The surface treated here poses a mixed chemical problem: a narrow oily strip along one helix, made largely of small side chains, with acidic and basic residues crowding its edges. A binder has to cover the strip without stranding its own charges or colliding with what lies beside it. The target is an Rrf2 family transcriptional regulator from Desulfovibrionales, a member of a family of DNA-binding proteins that control gene expression.

Target sequence: MNGDSNETVKARLLAELTRHIGRPRAIGMAELYEKAVGRPCGNRINGTRRLRKLITELREEGVAICSTAETDGGGYYLASPGGSEFERYCAGLRAAGLRKLALEAKIRRRTLPGILSEIQLELRP

The binder was a 66-residue helical miniprotein.

Starting binder sequence: QSEREKKLAVRGVKRFMRREARAGKRTGDKEKAREIIEIVFELLSPDIQKMLRKFYEEVLKELEEQ

Structure prediction before any mutation:
Amino acid sequence: MNGDSNETVKARLLAELTRHIGRPRAIGMAELYEKAVGRPCGNRINGTRRLRKLITELREEGVAICSTAETDGGGYYLASPGGSEFERYCAGLRAAGLRKLALEAKIRRRTLPGILSEIQLELRP
Amino acid sequence: QSEREKKLAVRGVKRFMRREARAGKRTGDKEKAREIIEIVFELLSPDIQKMLRKFYEEVLKELEEQ
């Protein structure tokens, strides 16, 4: 397996995940590691940590990777298009963002709508 | 895989390829970026490869431009 850089492994992760769309098709952590790295996950703690870091990086790049506990040891899948999985994933992101802004509003003794209005003004040229 | 599933996969792969290309242009390490983009493309199913062919070729072309 030539080119075992993190970016090479991320490319393999993404390619494999395109075969696992929707929660019923989630792939388990150990199997995903083997397909992306090209060898068994010998040290589960270190292999799991590496894989989670790379999954986080792909998520930050805009890949809608969901997690499930239904697969033994955890599993990953791509959000199903146009279904409740995709909407739930996006709603989760919105809720998390709004929770952080609501916390900011409380700290500043402002309302959430007030904070959102200020953000809208900041995005204007 | 259904057509909708293939379209989702295509969108995710496009985002990845664009990000790798931008990083390669920014750092000057275009050869590494090209290799990574080629790796992900070659591992995709034939149907997804067909859907991505034009975009893939455009990304590689733009990566090599100054």
């Amino acid at each position: 397996m030539n080119g075992d850089s993190n970016e090479t492994v991320k490319a393999r992760l993404l390619a494999e995940l395109t075969r696992h769309i929707g929660r019923p098709r989630a792939i388990g952590m150990a199997e995903l590691y083997e397909k992306a790295v090209g060898r068994p996950c010998g040290n589960r703690i270190n292999g799991t940590r590496r894989l989670r870091k790379l999954i986080t990086e792909l998520r930050e790049e805009g890949v809608a990777i969901c997690s499930t506990a239904e697969t033994d040891g955890g599993g990953y899948y791509l959000a199903s298009p146009g279904g409740s999985e995709f909407e739930r994933y996006c709603a989760g992101l919105r809720a998390a963002g709004l929770r952080k802004l609501a916390l900011e509003a409380k700290i500043r003794r402002r309302t959430l709508p007030g904070i959102l209005s200020e953000i809208q003004l900041e995005l204007r040229p | 895989q259904s057509e909708r599933e293939k379209k989702l996969a295509v969108r995710g792969v496009k985002r990845f390829m664009r990000r790798e290309a931008r990083a390669g242009k920014r750092t000057g390490d275009k050869e590494k970026a090209r290799e990574i983009i080629e790796i992900v493309f070659e591992l995709l199913s034939p149907d997804i490869q067909k859907m991505l062919r034009k975009f893939y070729e455009e990304v590689l072309k733009e990566l090599e431009e100054q």

In the starting model, binder helix 1 set F16 against target K10, A11, L14 and L58, while binder R19 formed a salt bridge with target E61. Nearer its start, helix 1 reached target P81 through R4, E5 and L8. Binder helix 2 laid I36, I39 and V40 along target residues E7 to A15, and binder L43 and L44 closed the far end near target A15. One awkward feature was binder E20, which sat close to target E7, a residue of like charge.

All structures and outcomes here were computed, not measured. Each change in binding reflects how favorably a structure prediction model judged that variant's interface, and whether any of these designs truly binds is unknown. The starting design served as the first reference.

### Round 1: L43→G

Once L43→G was introduced near the end of binder helix 2, the interaction between binder and target was predicted to strengthen, and the variant became the new reference. Leucine 43 had packed on target R12 and A15, and its backbone had hydrogen-bonded to target R19. Glycine, with no side chain to pack, kept only the backbone bond. The contacts show a loss and no compensating gain, so they do not explain the improvement.

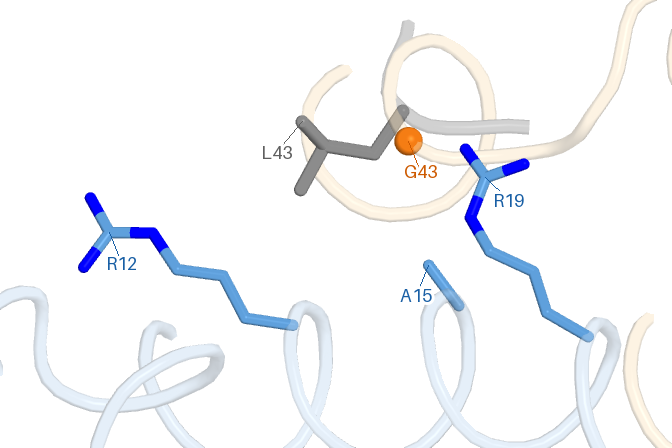
Binder L43→G, with the old side chain in gray, the new residue in orange and target R12, A15 and R19 in blue. These views use one predicted model apiece and draw its polar contacts as dashes; some don't hold up in repeat predictions, and the text doesn't count them.

### Round 2: R15→K and L44→Y

With R15→K and L44→Y in place together, the binder was predicted to fall far short of the reference, which stayed as it was. Binder R15, on helix 1, had packed on target G62. Binder L44, in the loop after helix 2, had packed on target A15 and T18. The model settled on no reliable placement for either new residue. Tyrosine is bulkier and more polar than leucine, which may have suited the small residues there poorly, but the swaps came as a pair and the fault cannot be assigned.

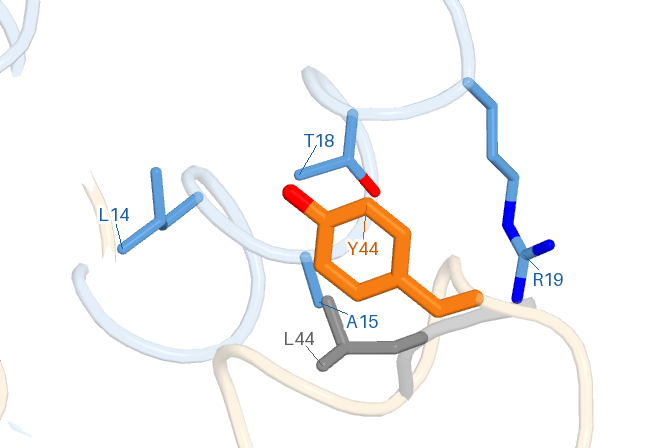
Binder L44→Y, laid onto the earlier design's pose, beside target L14, A15, T18 and R19.

### Round 3: Q1→N and F16→I

The variant with Q1→N and F16→I was predicted to be far less able to bind the target, and the reference was kept. Binder Q1, at the start of the chain, had packed on target I21. Binder F16, in the middle of helix 1, had covered target K10, A11, L14 and L58. Neither replacement was placed with confidence. Isoleucine is oily but lacks the flat ring of phenylalanine, so lost aromatic cover is a plausible cause, though Q1→N was never tested apart from it.

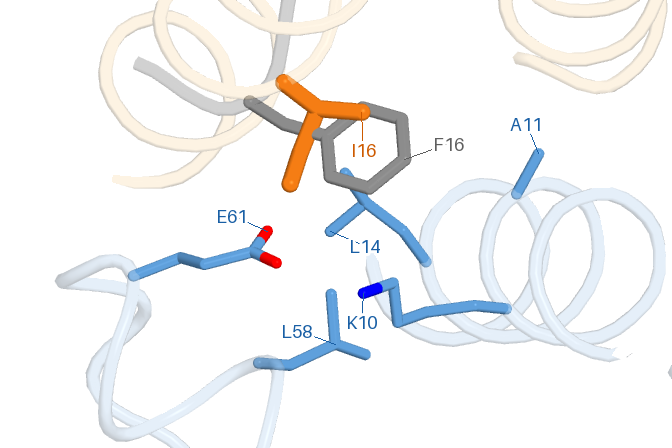
Binder F16→I with target K10, A11, L14, L58 and E61.

### Round 4: A23→R and I36→V

The predicted binding of the variant with A23→R and I36→V far outperformed that of the reference, and both swaps were carried forward. Binder residue 23, late in helix 1, had no steady contact with the target before or after. At position 36, on helix 2, isoleucine had packed on target E7 and T8, whereas the smaller valine packed on E7 alone. Elsewhere, binder K32 gained a hydrogen bond to target S5. That new bond may have contributed, but the round does not show which swap mattered.

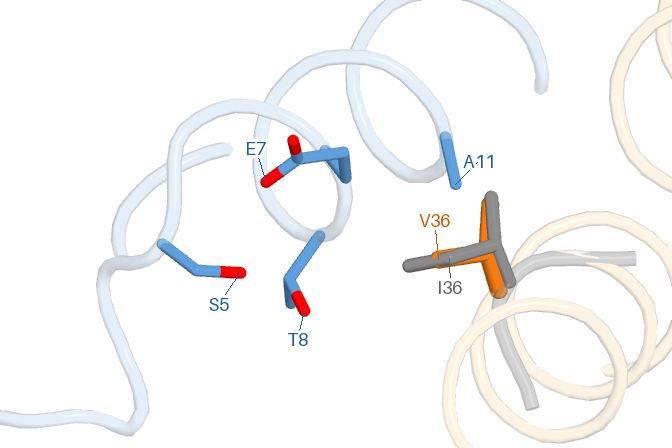
Binder I36→V with target S5, E7, T8 and A11.

### Round 5: R15→L

Once R15→L was introduced, the interaction was predicted to persist at about the same strength, and the reference was not replaced. In the current reference, the side chain of binder R15 hydrogen-bonded to the backbone of target G62. Leucine cannot form that bond, but it packed on G62 instead. An oily contact seems to have stood in for a polar one.

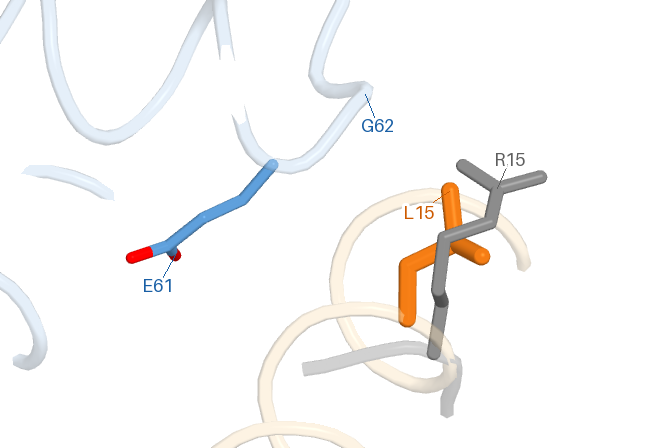
Binder R15→L with target E61 and G62.

### Round 6: R19→K

With R19→K in place, the binder was predicted to roughly match the reference, which was retained. Arginine 19 of the binder, on helix 1, had packed on target E61 and formed a salt bridge with it. Lysine did both as well. The likely reason is simple: both side chains carry a positive charge, which is what an acidic partner calls for.

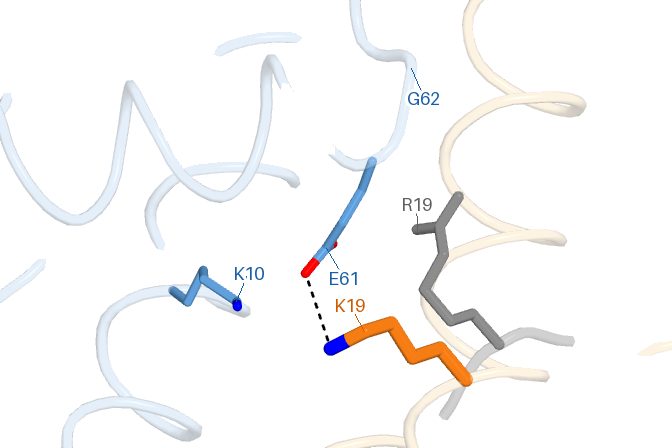
Binder R19→K with target K10, E61 and G62.

### Round 7: K32→Y

The K32→Y variant was predicted to leave the binder far less able to bind the target, so the reference stood. Binder K32, near the start of helix 2, had hydrogen-bonded to target S5. Tyrosine at the same place had no reliable modelled position. It can still form hydrogen bonds, but it is bulkier than lysine and gives up the positive charge, and either difference may have counted against it.

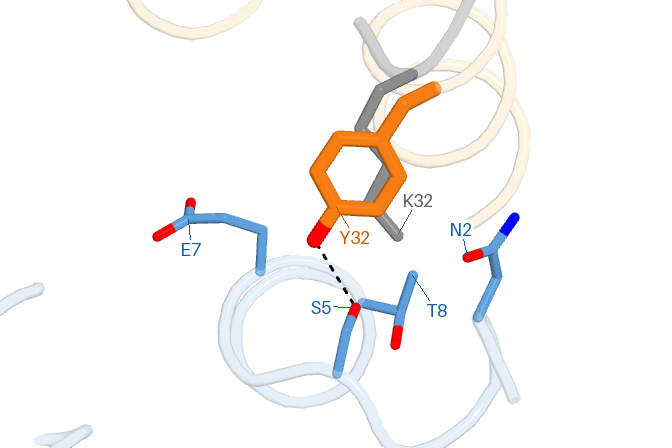
Binder K32→Y with target N2, S5, E7 and T8.

### Round 8: Q1→M and V40→L

The predicted binding of the variant with Q1→M and V40→L underperformed that of the reference, which was kept. The side chain of binder Q1 had hydrogen-bonded to the backbone of target T18, and methionine packed on target I21 instead. On helix 2, leucine 40 touched the same target residues as valine had: A11, L14 and A15. Around them, binder I39 moved its packing from target A11 to R12, and the bond from binder K32 to target S5 disappeared. These losses fit the weaker prediction, but they cannot be traced to one swap.

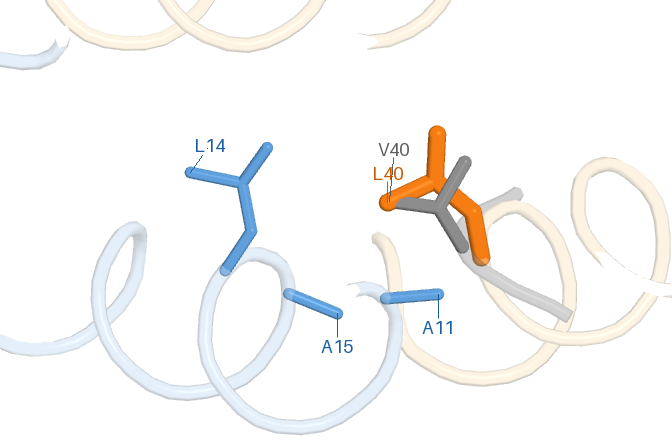
Binder V40→L with target A11, L14 and A15.

### Round 9: R15→Y

Once R15→Y was introduced, the interaction was predicted to weaken, and the reference remained in place. The hydrogen bond from binder R15 to the backbone of target G62 was lost, and tyrosine made only fleeting contact with target E61 and G62. Binder L8 gained packing on target F86, which evidently did not make up the difference. Since leucine had been tolerated here, the rigid bulk of the aromatic ring is a likelier culprit than the loss of arginine alone.

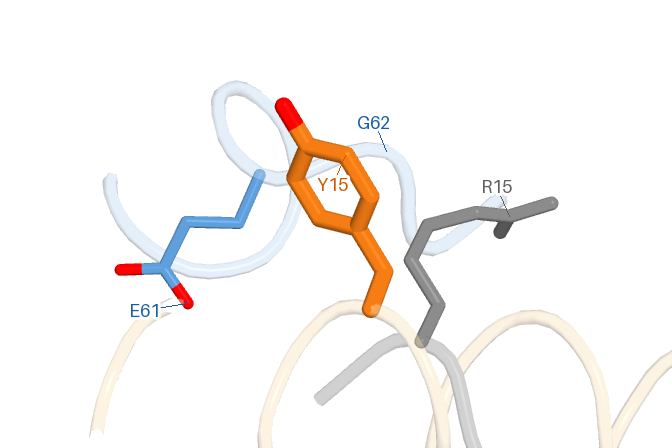
Binder R15→Y with target E61 and G62.

### Round 10: Q1→D and V13→F

With Q1→D and V13→F in place, the binder was predicted to underperform the reference by a wide margin, and neither swap was kept. Binder Q1 had hydrogen-bonded through its side chain to the backbone of target T18, while binder V13, on helix 1, had packed on target L14. Neither new residue was given a dependable position. Phenylalanine is much larger than valine and may have been too big for the space, but the new acidic residue at position 1 is an equally open suspect.

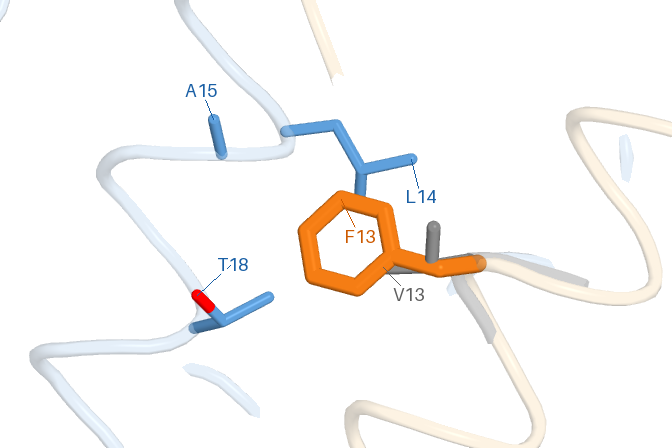
Binder V13→F, laid onto the earlier design's pose, with target L14, A15 and T18.

### Round 11: V36→H

The V36→H variant was predicted to leave the binder far less able to bind the target, and the reference was unchanged. Valine 36 had packed on target E7; histidine packed on both E7 and T8. Local contact therefore grew while the rest of the interface suffered: binder F16 lost its packing on target L58, binder K32 lost its bond to target S5, and binder E20 again sat near target E7, like charge beside like. Histidine is larger and more polar than valine, which probably disturbed a spot that had held a compact oily residue.

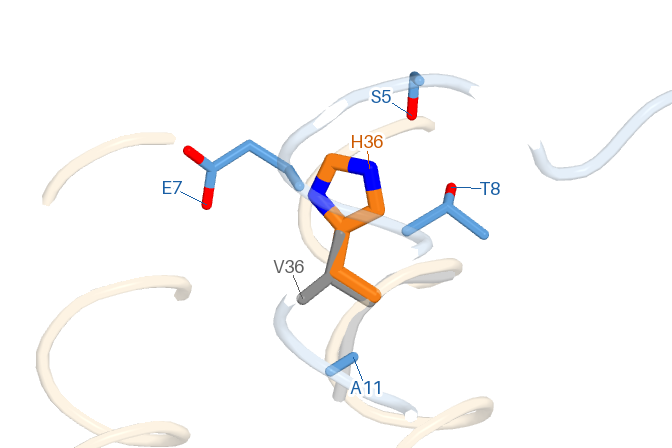
Binder V36→H with target S5, E7, T8 and A11.

### Round 12: F16→P and V36→D

The predicted binding of the variant with F16→P and V36→D fell far below that of the reference, which was kept. Phenylalanine 16 of the binder had packed on target K10, A11, L14 and L58, and valine 36 on target E7. Neither replacement had a trustworthy modelled position. Aspartate would bring a negative charge towards acidic E7, and proline removes the aromatic ring; either could have done harm, and the round does not separate them.

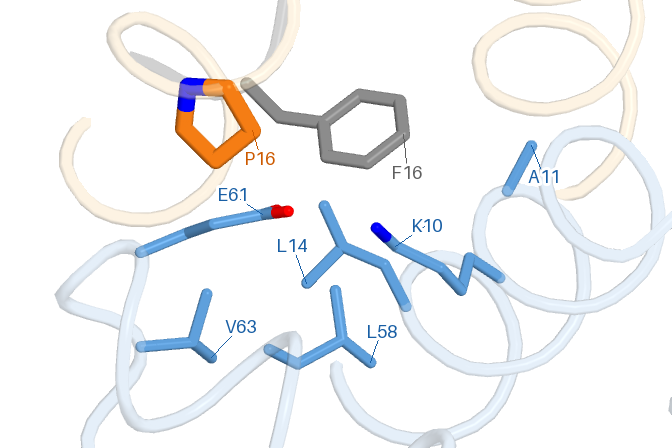
Binder F16→P, laid onto the earlier design's pose, with target K10, A11, L14, L58, E61 and V63.

### Round 13: A9→P

Once A9→P was introduced, the interaction was predicted to hold at about its previous strength, and the reference was retained. Alanine 9, on binder helix 1, had packed on target T18; proline packed on target I21 and L78. Binder R4 lost its contact with target P81, and binder E5 lost both its packing on target I21 and its salt bridge with target R25. In exchange, the backbones of binder K7 and L44 hydrogen-bonded to target S80 and R19. Gains and losses appear to have roughly cancelled, although proline is usually a risky choice within a helix.

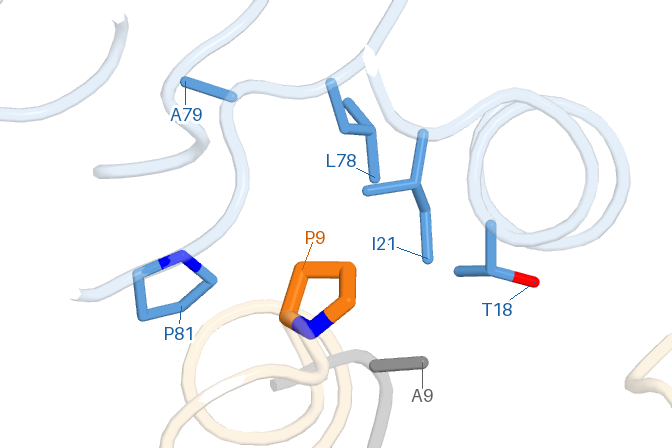
Binder A9→P with target T18, I21, L78, A79 and P81.

### Round 14: Q1→D and V36→H

With Q1→D and V36→H in place, the binder was predicted to do far worse than the reference, which stayed. The reference had binder Q1 bonded to the backbone of target T18 and binder V36 packed on target E7; the model placed neither new residue with confidence. Histidine 36 had already been predicted to do great harm alone, so it is enough to account for the result. What aspartate 1 added cannot be told.

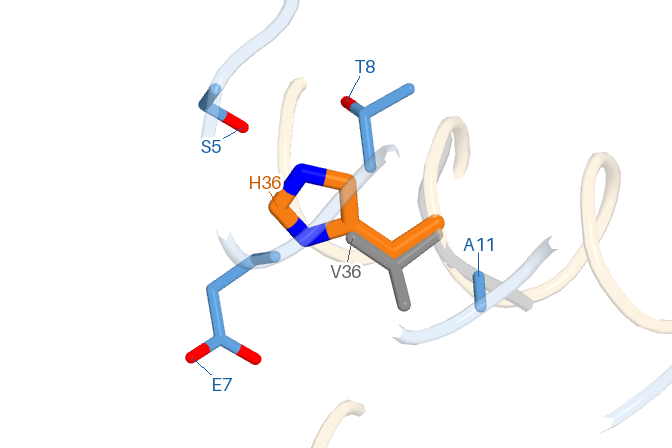
Binder V36→H, from the variant that also carries Q1→D, with target S5, E7, T8 and A11.

### Round 15: S45→P

The S45→P variant was predicted to leave the binder better able to bind the target, and it became the new reference. Serine 45, in the loop after helix 2, had made only passing contact with target R19. Proline packed on both T18 and R19 of the target. Nearby, binder L44 gained packing on target T18, and binder L8 gained target A79 and F86, while binder E5 lost target P81 and binder A9 lost target T18. The less polar proline probably helped by giving the loop a firmer oily contact.

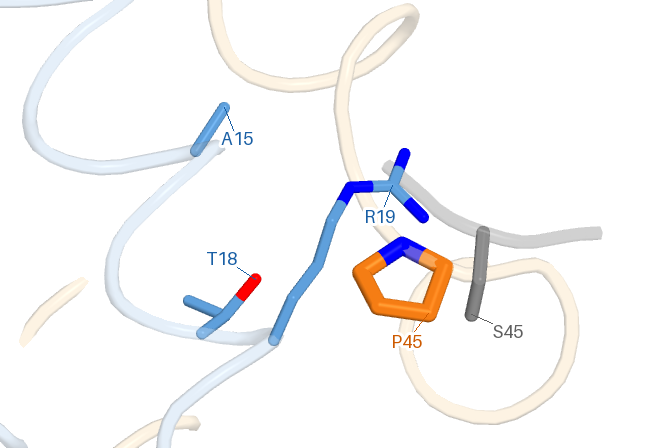
Binder S45→P with target A15, T18 and R19.

### Round 16: E35→K and I39→T

The predicted binding of the variant with E35→K and I39→T ran about level with that of the reference, which was not replaced. Binder residue 35, on helix 2, had no steady target contact in either form. Isoleucine 39 had packed on target T8 and A11, and the smaller, more polar threonine kept only A11. Binder K32 also lost its hydrogen bonds to target S5 and T8. The contacts alone would suggest a weaker interface, so they do not explain why the prediction held.

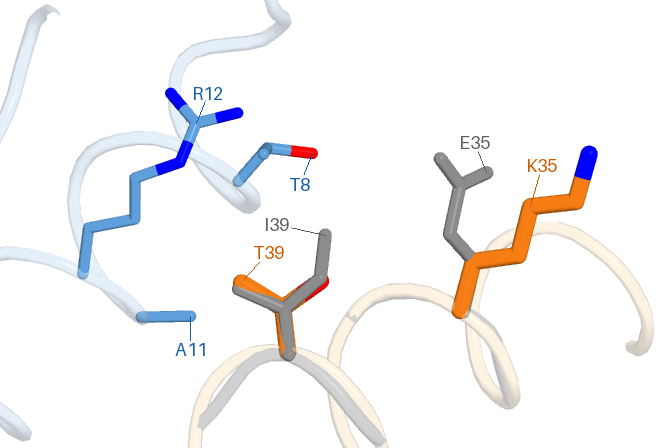
Binder I39→T and E35→K with target T8, A11 and R12.

### Round 17: K32→W and V36→L

Once K32→W and V36→L were introduced, the interaction was predicted to weaken greatly, and the reference was kept. Lysine 32 of the binder had hydrogen-bonded to target S5 and T8, and valine 36 had packed on target E7. Neither new side chain settled into a reliable position. Tryptophan, like tyrosine before it, is bulky and uncharged, which may be what this position resists, but leucine 36 changed at the same time.

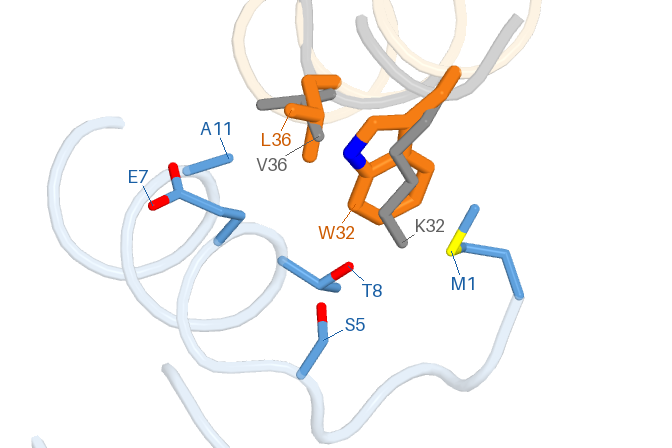
Binder K32→W and V36→L with target M1, S5, E7, T8 and A11.

### The design that remained

The best design overall was the reference set in round 15, which carried A23→R, I36→V, L43→G and S45→P. Its binding was predicted to be far better than that of the starting design.

Final binder sequence: QSEREKKLAVRGVKRFMRREARRGKRTGDKEKAREVIEIVFEGLPPDIQKMLRKFYEEVLKELEEQ

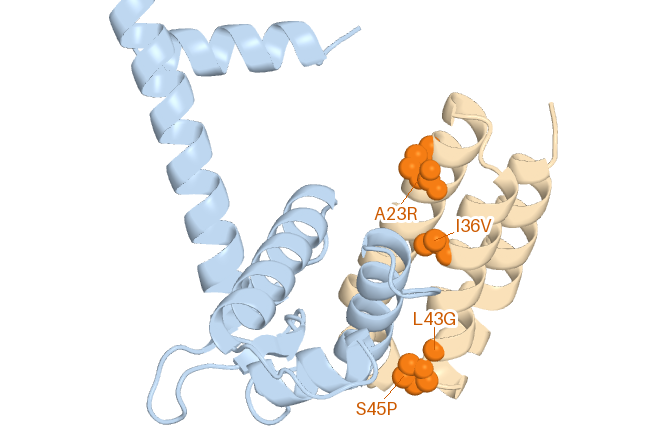
The whole final complex, with the target in pale blue, the binder in pale orange and the side chains that differ from the start as orange spheres.

### What this target wants from a binder

The predictions favor an oily core with charges held at its rim. In the final model, binder F16 covers target K10, A11, L14 and L58, and both variants that lost this aromatic ring did far worse, though each carried a second swap. Binder V13, I39 and V40 add oily contact along the same target helix. Modest side chains look safest at 13 and 40, but larger ones were tried there only alongside other changes. Position 39 tolerated threonine, at least when paired with E35→K.

Position 36 favors a compact, oily residue beside target E7. Histidine alone was predicted to be very damaging, while the cases against aspartate and leucine rest on paired swaps. At position 32, lysine is the favored choice over a bulky aromatic: tyrosine failed alone, and tryptophan failed in company. Its hydrogen bonds to target S5 and T8 seem useful but not decisive, since round 16 lost them without a predicted cost.

At position 19, a positive charge facing target E61 is what the predictions support, and arginine and lysine served about equally well. Position 15, beside target G62, accepted arginine or leucine but not tyrosine. Around the end of helix 2, glycine at 43 and proline at 45 were each favored on their own, the first for reasons the contacts leave open, the second probably through packing on target T18 and R19.

The things to avoid are bulky aromatics at 15 and 32, a polar ring at 36 and, more tentatively, an acidic residue near target E7. Position 1 remains unresolved, because every swap there came with another.